The target is a DUF3168 domain-containing protein from Nocardia.

Target sequence: MWPDSEAVVVALLDPIAYADTVIDEKTPLPCYQVNRVGGTDDGVTDRPVLQVAAFAATRAQAWTLAEQARRAILTSPGTSVAGVLVDNAQTAIGHQQIPEIDPDDRRVISSYVLSFRELST

Starting binder: SPQRAREDMLNEALLRFWRRQLERAIAEGDLDLFEYAMERVASYARAVRRAEFRERFLDLIREFAPYYEELASQ

A model of the two together, with the target as the first chain:
């Protein structure tokens, strides 16, 4: 069984800031919210699309946090997580802010496509 | 080695993340999340190559297993 793709991305971001799949008003800033928002599956390889939202106290801090996450994800190929190799990582949608989302929200959102390969034991 | 240290750090992050999911499931009475999280942790215990982390994932299962009956009865 493959590890959950959301958990993998959370683990990659954990050294930078708190990361989880659920964020609420009590979550300390800065933080990341990670959710699978799509992907394709050919019966052999899962290619999830992971959305990463970076939340911080200021707009500038949110952009910095988002760039740190992008680097962590895009340099992850070759990394083993729970016996599973991150085989590929690509940006699906680059950093953006969405003005119609909650105006008190200091978030920068991006999306990534990952693929995984099981390592031989 | 730097690679081993990186893998250890990621396994630590996985342990922290799944503990949070189990705690959340108990607090919210969410049996579906509880079962899902327990299965993921069990999968990691089977897949991880380092004996230390295998035992830590297994310990997490043992710690939370008693809550299953309580959640299932709600």
């Amino acid at each position: 069984m493959w590890p959950d793709s959301e958990a993998v991305v959370v683990a990659l971001l954990d050294p930078i800031a708190y990361a989880d799949t659920v964020i609420d008003e009590k979550t300390p800033l800065p933080c990341y919210q990670v959710n699978r928002v799509g992907g394709t599956d050919d019966g052999v390889t899962d290619r999830p699309v992971l959305q990463v939202a970076a939340f911080a106290a200021t707009r500038a801090q949110a952009w910095t946090l988002a760039e740190q996450a992008r680097r962590a994800i895009l340099t992850s190929p070759g990394t083993s997580v729970a016996g599973v190799l991150v085989d590929n990582a690509q940006t699906a949608i680059g950093h953006q802010q969405i003005p119609e989302i909650d105006p008190d929200d200091r978030r920068v959102i991006s999306s990534y496509v990952l693929s995984f390969r099981e390592l031989s034991t | 080695s730097p690679q081993r240290a990186r893998e250890d750090m990621l396994n630590e992050a996985l342990l922290r993340f799944w503990r949070r999911q189990l705690e959340r499931a108990i607090a919210e009475g969410d049996l579906d999340l509880f079962e899902y999280a327990m299965e993921r942790v069990a999968s990691y215990a089977r897949a991880v190559r380092r004996a230390e982390f295998r035992e830590r994932f297994l310990d997490l299962i043992r710690e939370f297993a008693p809550y299953y009956e309580e959640l299932a009865s709600q």

Nothing here was measured; every structure and outcome is a prediction.

Applied to the starting binder, E39D was predicted to be severely detrimental to binding. E39, in helix 2, had rested against target M1, and the variant could not be placed reliably on the target. Aspartate keeps the charge with less reach, which hardly explains so large a drop.

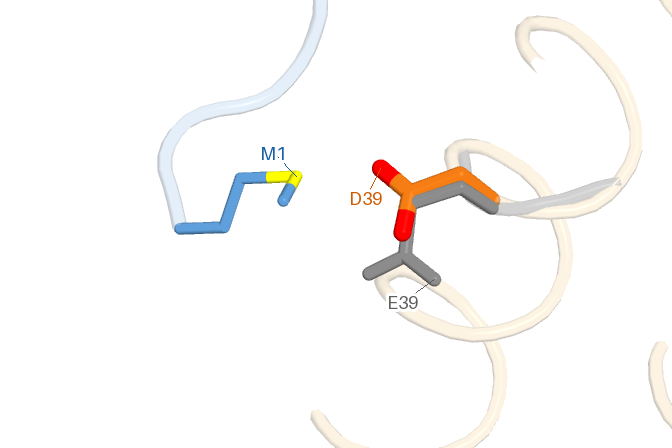
E39D overlaid on the starting pose near target M1, with the old side chain gray, the new one orange and target residues blue. In every panel, a dashed line is a polar contact in that particular model; only those that persist from model to model count as bonds in the text.

Once L14A, F17Y and W18L were made in helix 1, the modelled grip was looser than that of the incumbent, still the starting design. Y17 kept the phenylalanine's contacts with target A7, V10 and T21. But L14 had nestled against target A7, A11 and V81, whereas alanine only grazed the surface, and L18 lost the tryptophan's contact with target D4 and A7. Binder Y36 and R40 also lost hydrogen bonds. New contacts around target A82–V84 apparently did not compensate.

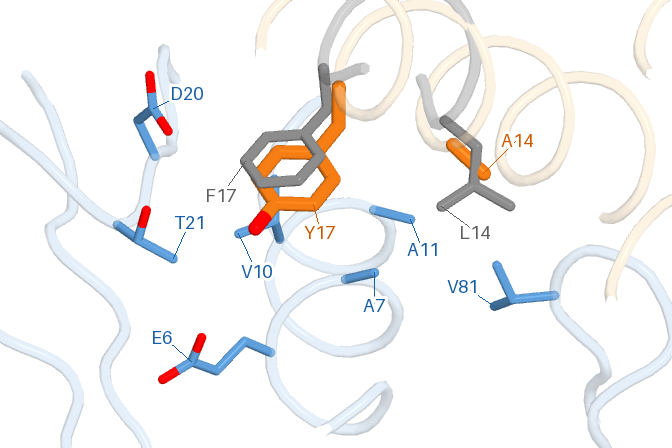
F17Y and L14A near target A7, V10, A11, T21 and V81.

Introducing L14W and R24K gave a badly compromised predicted affinity, with no dependable binding mode. Tryptophan may have been too bulky for the leucine's hydrophobic site, while lysine may have poorly reproduced R24's salt bridge to target D20 and contact with V22.

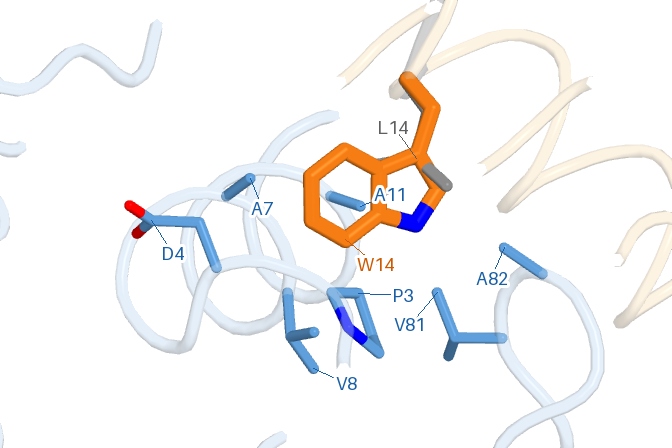
L14W overlaid on the incumbent's pose near target A7, A11 and V81.

N11S with F17H was predicted to benefit binding, and this variant became the incumbent. Serine, like asparagine, only brushed target A82. The smaller, more polar histidine stayed against target A7 and V10 but let go of T21, and binder F57 in helix 3 gained contact with target A82. Neither mutation could be credited separately.

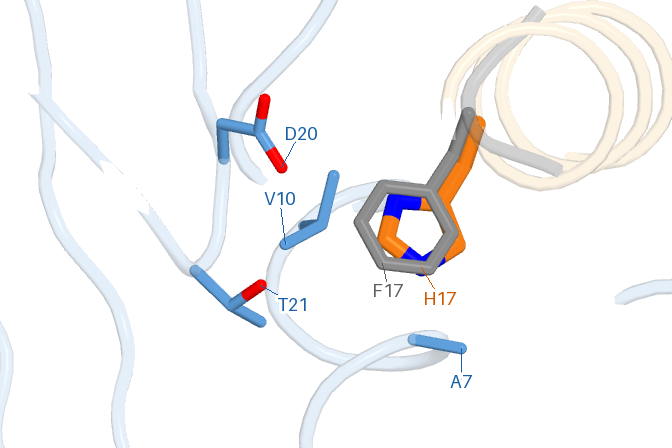
F17H near target A7, V10, D20 and T21.

With R6K, E7D and F57Q, the binder was expected to hold far more loosely than the incumbent, and its placement became uncertain. R6 had only skimmed the target, but E7 had hydrogen-bonded to the backbone of target S80, which a shorter aspartate might not reach. Glutamine also replaced the aromatic ring against target A82 with a polar group.

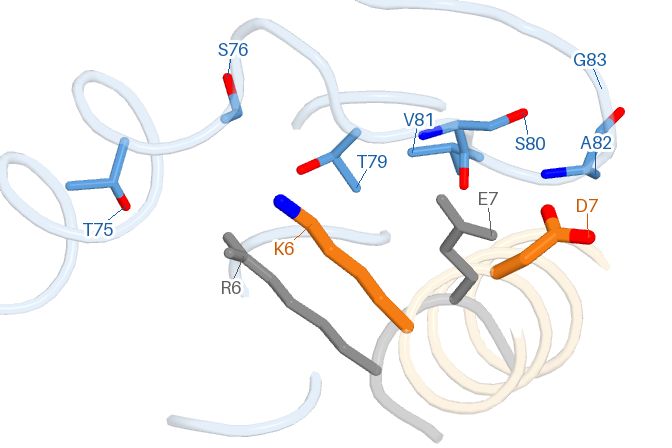
R6K and E7D overlaid on the incumbent's pose near target T79 and S80.

E39D, R50S and F53L together improved the predicted affinity, and all were carried forward. L53 in helix 3 settled against target A82, where phenylalanine had made no lasting contact, and binder S11 now touched A82 and hydrogen-bonded to its backbone. Loop position 50 stayed off the interface, and D39 only grazed target M1. So E39D, damaging alone in the starting binder, was tolerated in this context, perhaps because the hold around A82 was firmer.

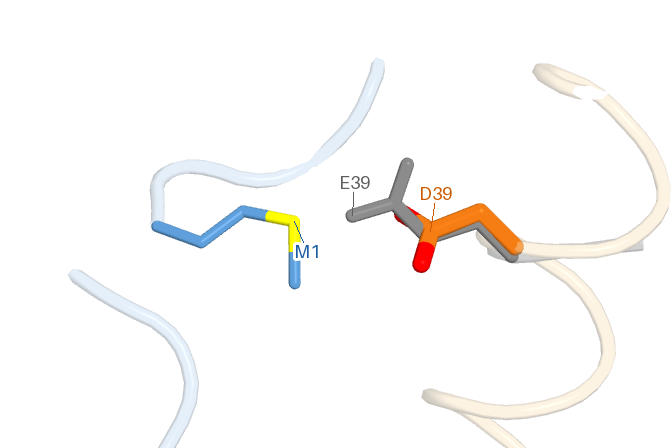
E39D near target M1.

Applied to this new incumbent, E7K was predicted to be highly detrimental, leaving no credible docked arrangement. The glutamate had lain against target S80 and hydrogen-bonded to its backbone. Lysine reverses the charge and cannot accept a hydrogen bond, a plausible cause of the loss.

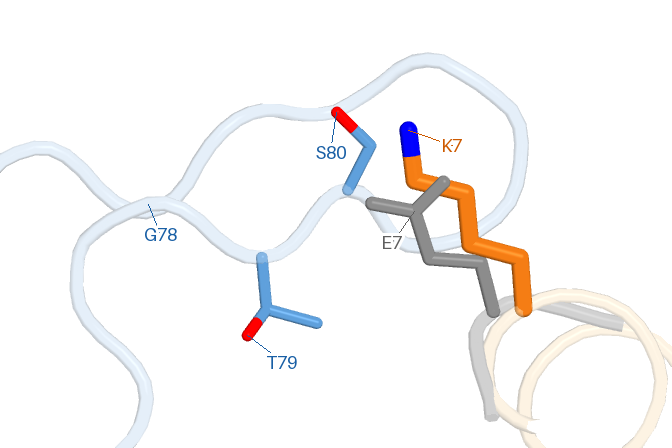
E7K overlaid on the incumbent's pose near target G78, T79 and S80.

Once L10P and D39S were made, the computed grip was far looser, and the binder had no well-defined position. L10 had covered target L12 and V81, and proline would be expected both to shrink that hydrophobic contact and to distort helix 1. D39, which hardly reached target M1, seemed the less likely culprit.

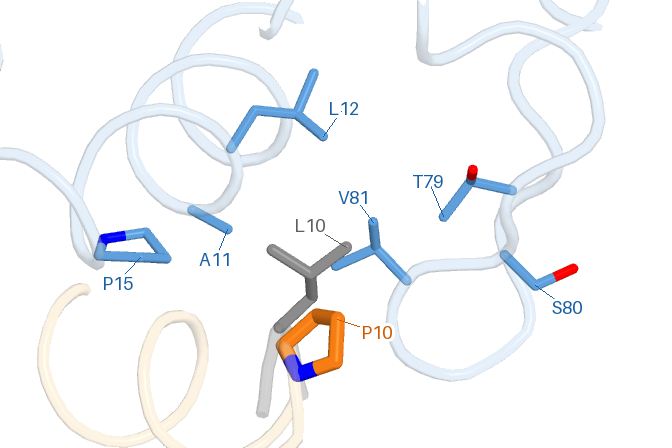
L10P overlaid on the incumbent's pose near target L12 and V81.

R20W sharply compromised the predicted affinity, and no trustworthy complex emerged. Binder R20, in helix 1, had leaned on target Y18, hydrogen-bonded to the A19 backbone and formed a salt bridge with D20. Tryptophan offers surface but lacks arginine's charge and flexible reach, which this polar loop probably needs.

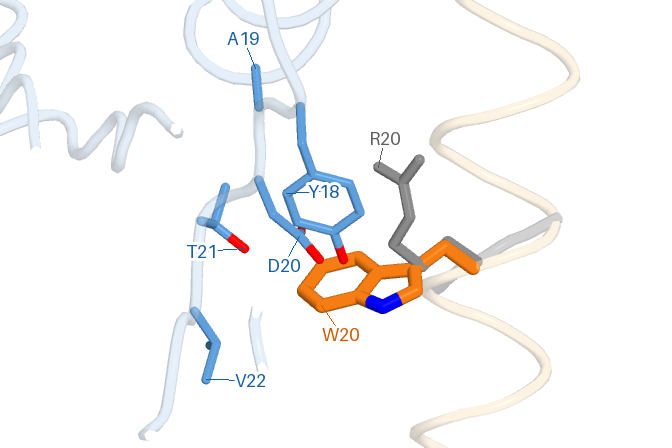
R20W overlaid on the incumbent's pose near target Y18, A19 and D20.

L10K with R20L was predicted to harm binding greatly, with no convincing placement on the target. Lysine brought a charge to the greasy patch at target L12 and V81, while leucine could supply neither the hydrogen bond to target A19 nor the salt bridge to D20. Either mismatch might have sufficed.

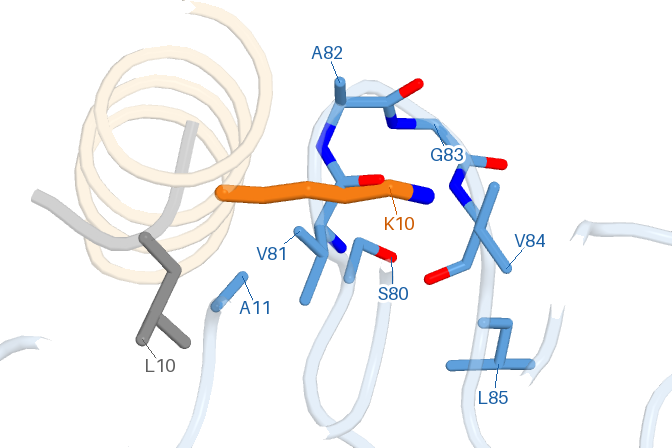
L10K overlaid on the incumbent's pose near target A11 and V81.

After Q21Y, the binder was expected to grip much more loosely than the incumbent, and its pose was unresolved. Q21, in helix 1, had hydrogen-bonded to target D20. A large, rigid ring may have crowded that loop, though the lost bond alone says little about the size of the effect.

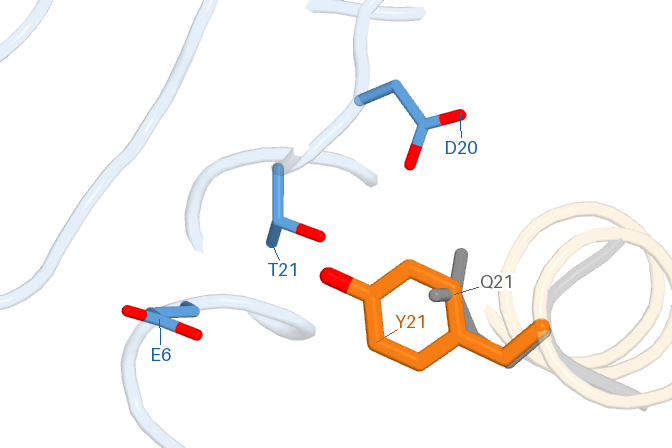
Q21Y overlaid on the incumbent's pose near target D20 and T21.

Introduced into helix 2, A47G improved the predicted affinity and was kept. Neither alanine nor glycine made a consistent target contact here, so the contacts did not explain the gain. Glycine might have let the end of the helix adjust.

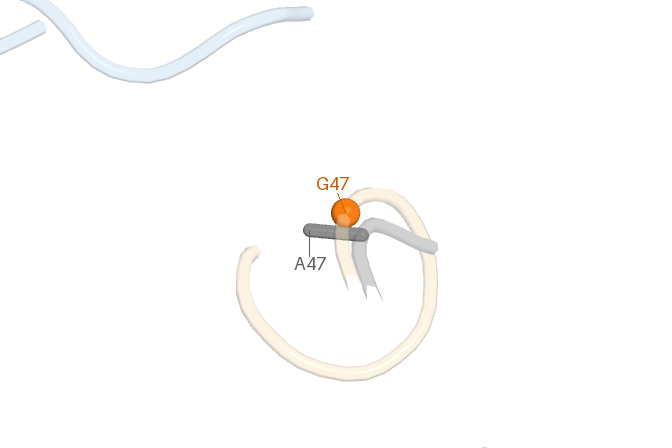
A47G, with no target residue close enough to be drawn.

Q3V, R6N and Y44R were together predicted to be very damaging, and the docking became unreliable. Q3 had only brushed target G78 and T79, but R6 in this incumbent hydrogen-bonded to T79, perhaps beyond asparagine's reach. Y44, in helix 2, had sat against target A82, a nonpolar partner that seems ill suited to arginine.

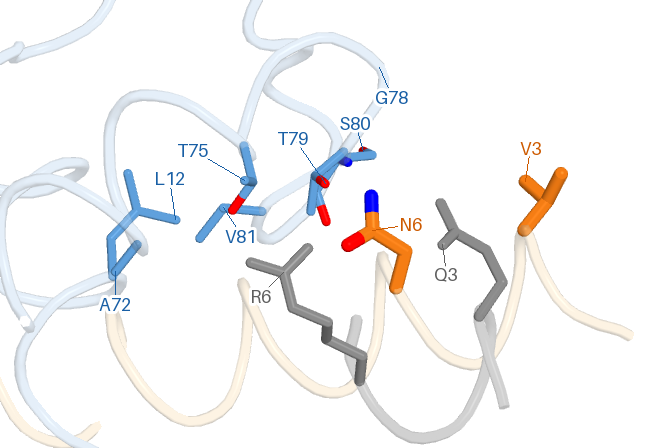
R6N and Q3V overlaid on the incumbent's pose near target G78 and T79.

With R20Y and Y44N in place, the modelled hold was far weaker, and no clear binding mode remained. Tyrosine was unlikely to reproduce the arginine's hydrogen bonds to target Y18 and the A19 backbone, and asparagine removed the ring that had covered target A82.

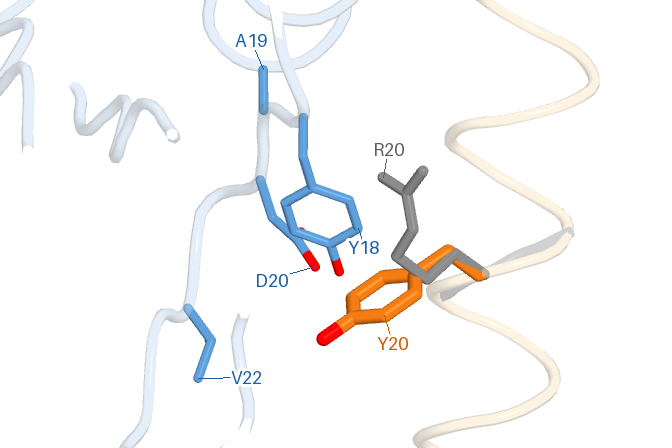
R20Y overlaid on the incumbent's pose near target Y18, A19 and D20.

W18S with A37V gave an improved predicted affinity, and this variant took over as the incumbent. Serine gave up the tryptophan's contacts with target D4 and A7, position 37 in helix 2 stayed clear of the target, and binder Y36 now lay against D4. Meanwhile, binder L14 lost touch with target A11, Q21 with D20, and L53 with A82. The contacts did not account well for the gain, but the tryptophan was evidently dispensable here.

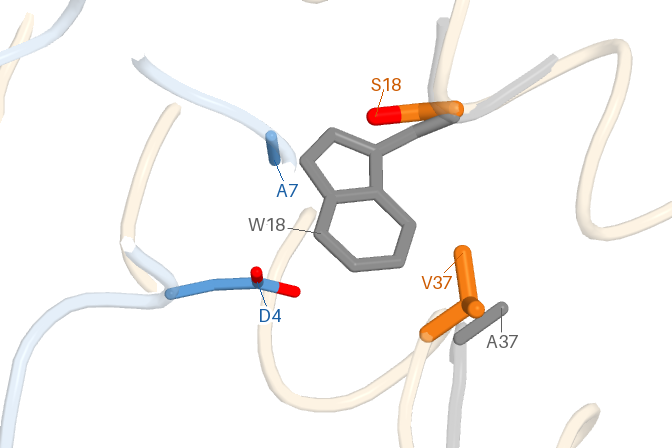
W18S and A37V, with target D4 and A7.

Applied to that incumbent, R20N with Y36A was predicted to be strongly detrimental, leaving the binder's position in doubt. Short, neutral asparagine could not replace the salt bridge to target D20, and alanine removed both Y36's hydrogen bond to target D4 and its ring contact there.

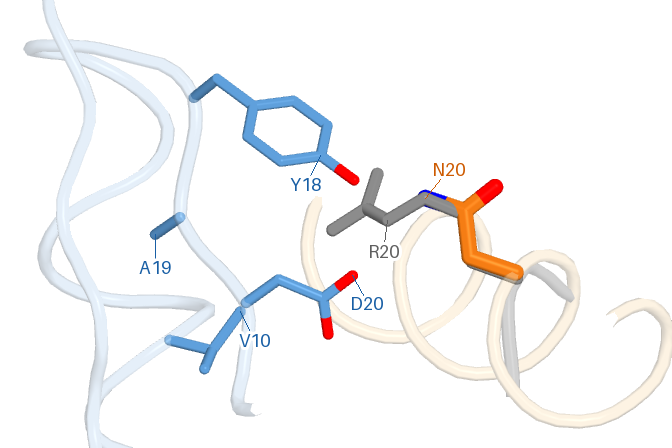
R20N overlaid on the incumbent's pose near target Y18, A19 and D20.

The best design therefore carried N11S, F17H, W18S, A37V, E39D, A47G, R50S and F53L. It was predicted to bind far better than the starting binder, with a confidently modelled interface.

Final binder: SPQRAREDMLSEALLRHSRRQLERAIAEGDLDLFEYVMDRVASYARGVRSAELRERFLDLIREFAPYYEELASQ

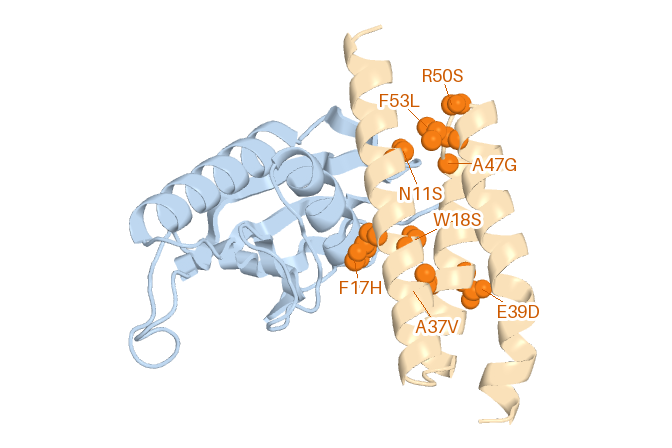
The final complex, with the target pale blue, the binder pale orange and side chains that differ from the start as orange spheres.

For this target, the predictions favor a binder helix with a hydrophobic center and polar ends. Binder M9, L10, A13 and L14 covered target A7, A11, L12, P15 and V81, with medium-sized aliphatic side chains apparently best at 10 and 14, and H17 sat against target A7 and V10. At one end, binder E7 hydrogen-bonded to the target S80 backbone. At the other, arginines at 16, 20 and 24 paired with target D14 and D20. Every variant that replaced R20 fared far worse.

From helix 2, the models favor Y36 and R40 against target D4, with R40 also engaging target M1 and the W2 backbone. Around target A82, they favor a small hydrogen-bonding residue at binder position 11 and nonpolar surface from Y44 and V48, alongside G47, whose backbone hydrogen-bonded to target G83 in the final complex.

The predictions argue against lysine at 7, tryptophan at 20 and tyrosine at 21. On weaker evidence, from combined mutations, they also discourage proline or charge at 10, a much smaller or larger residue at 14, and losing the rings at 36 and 44.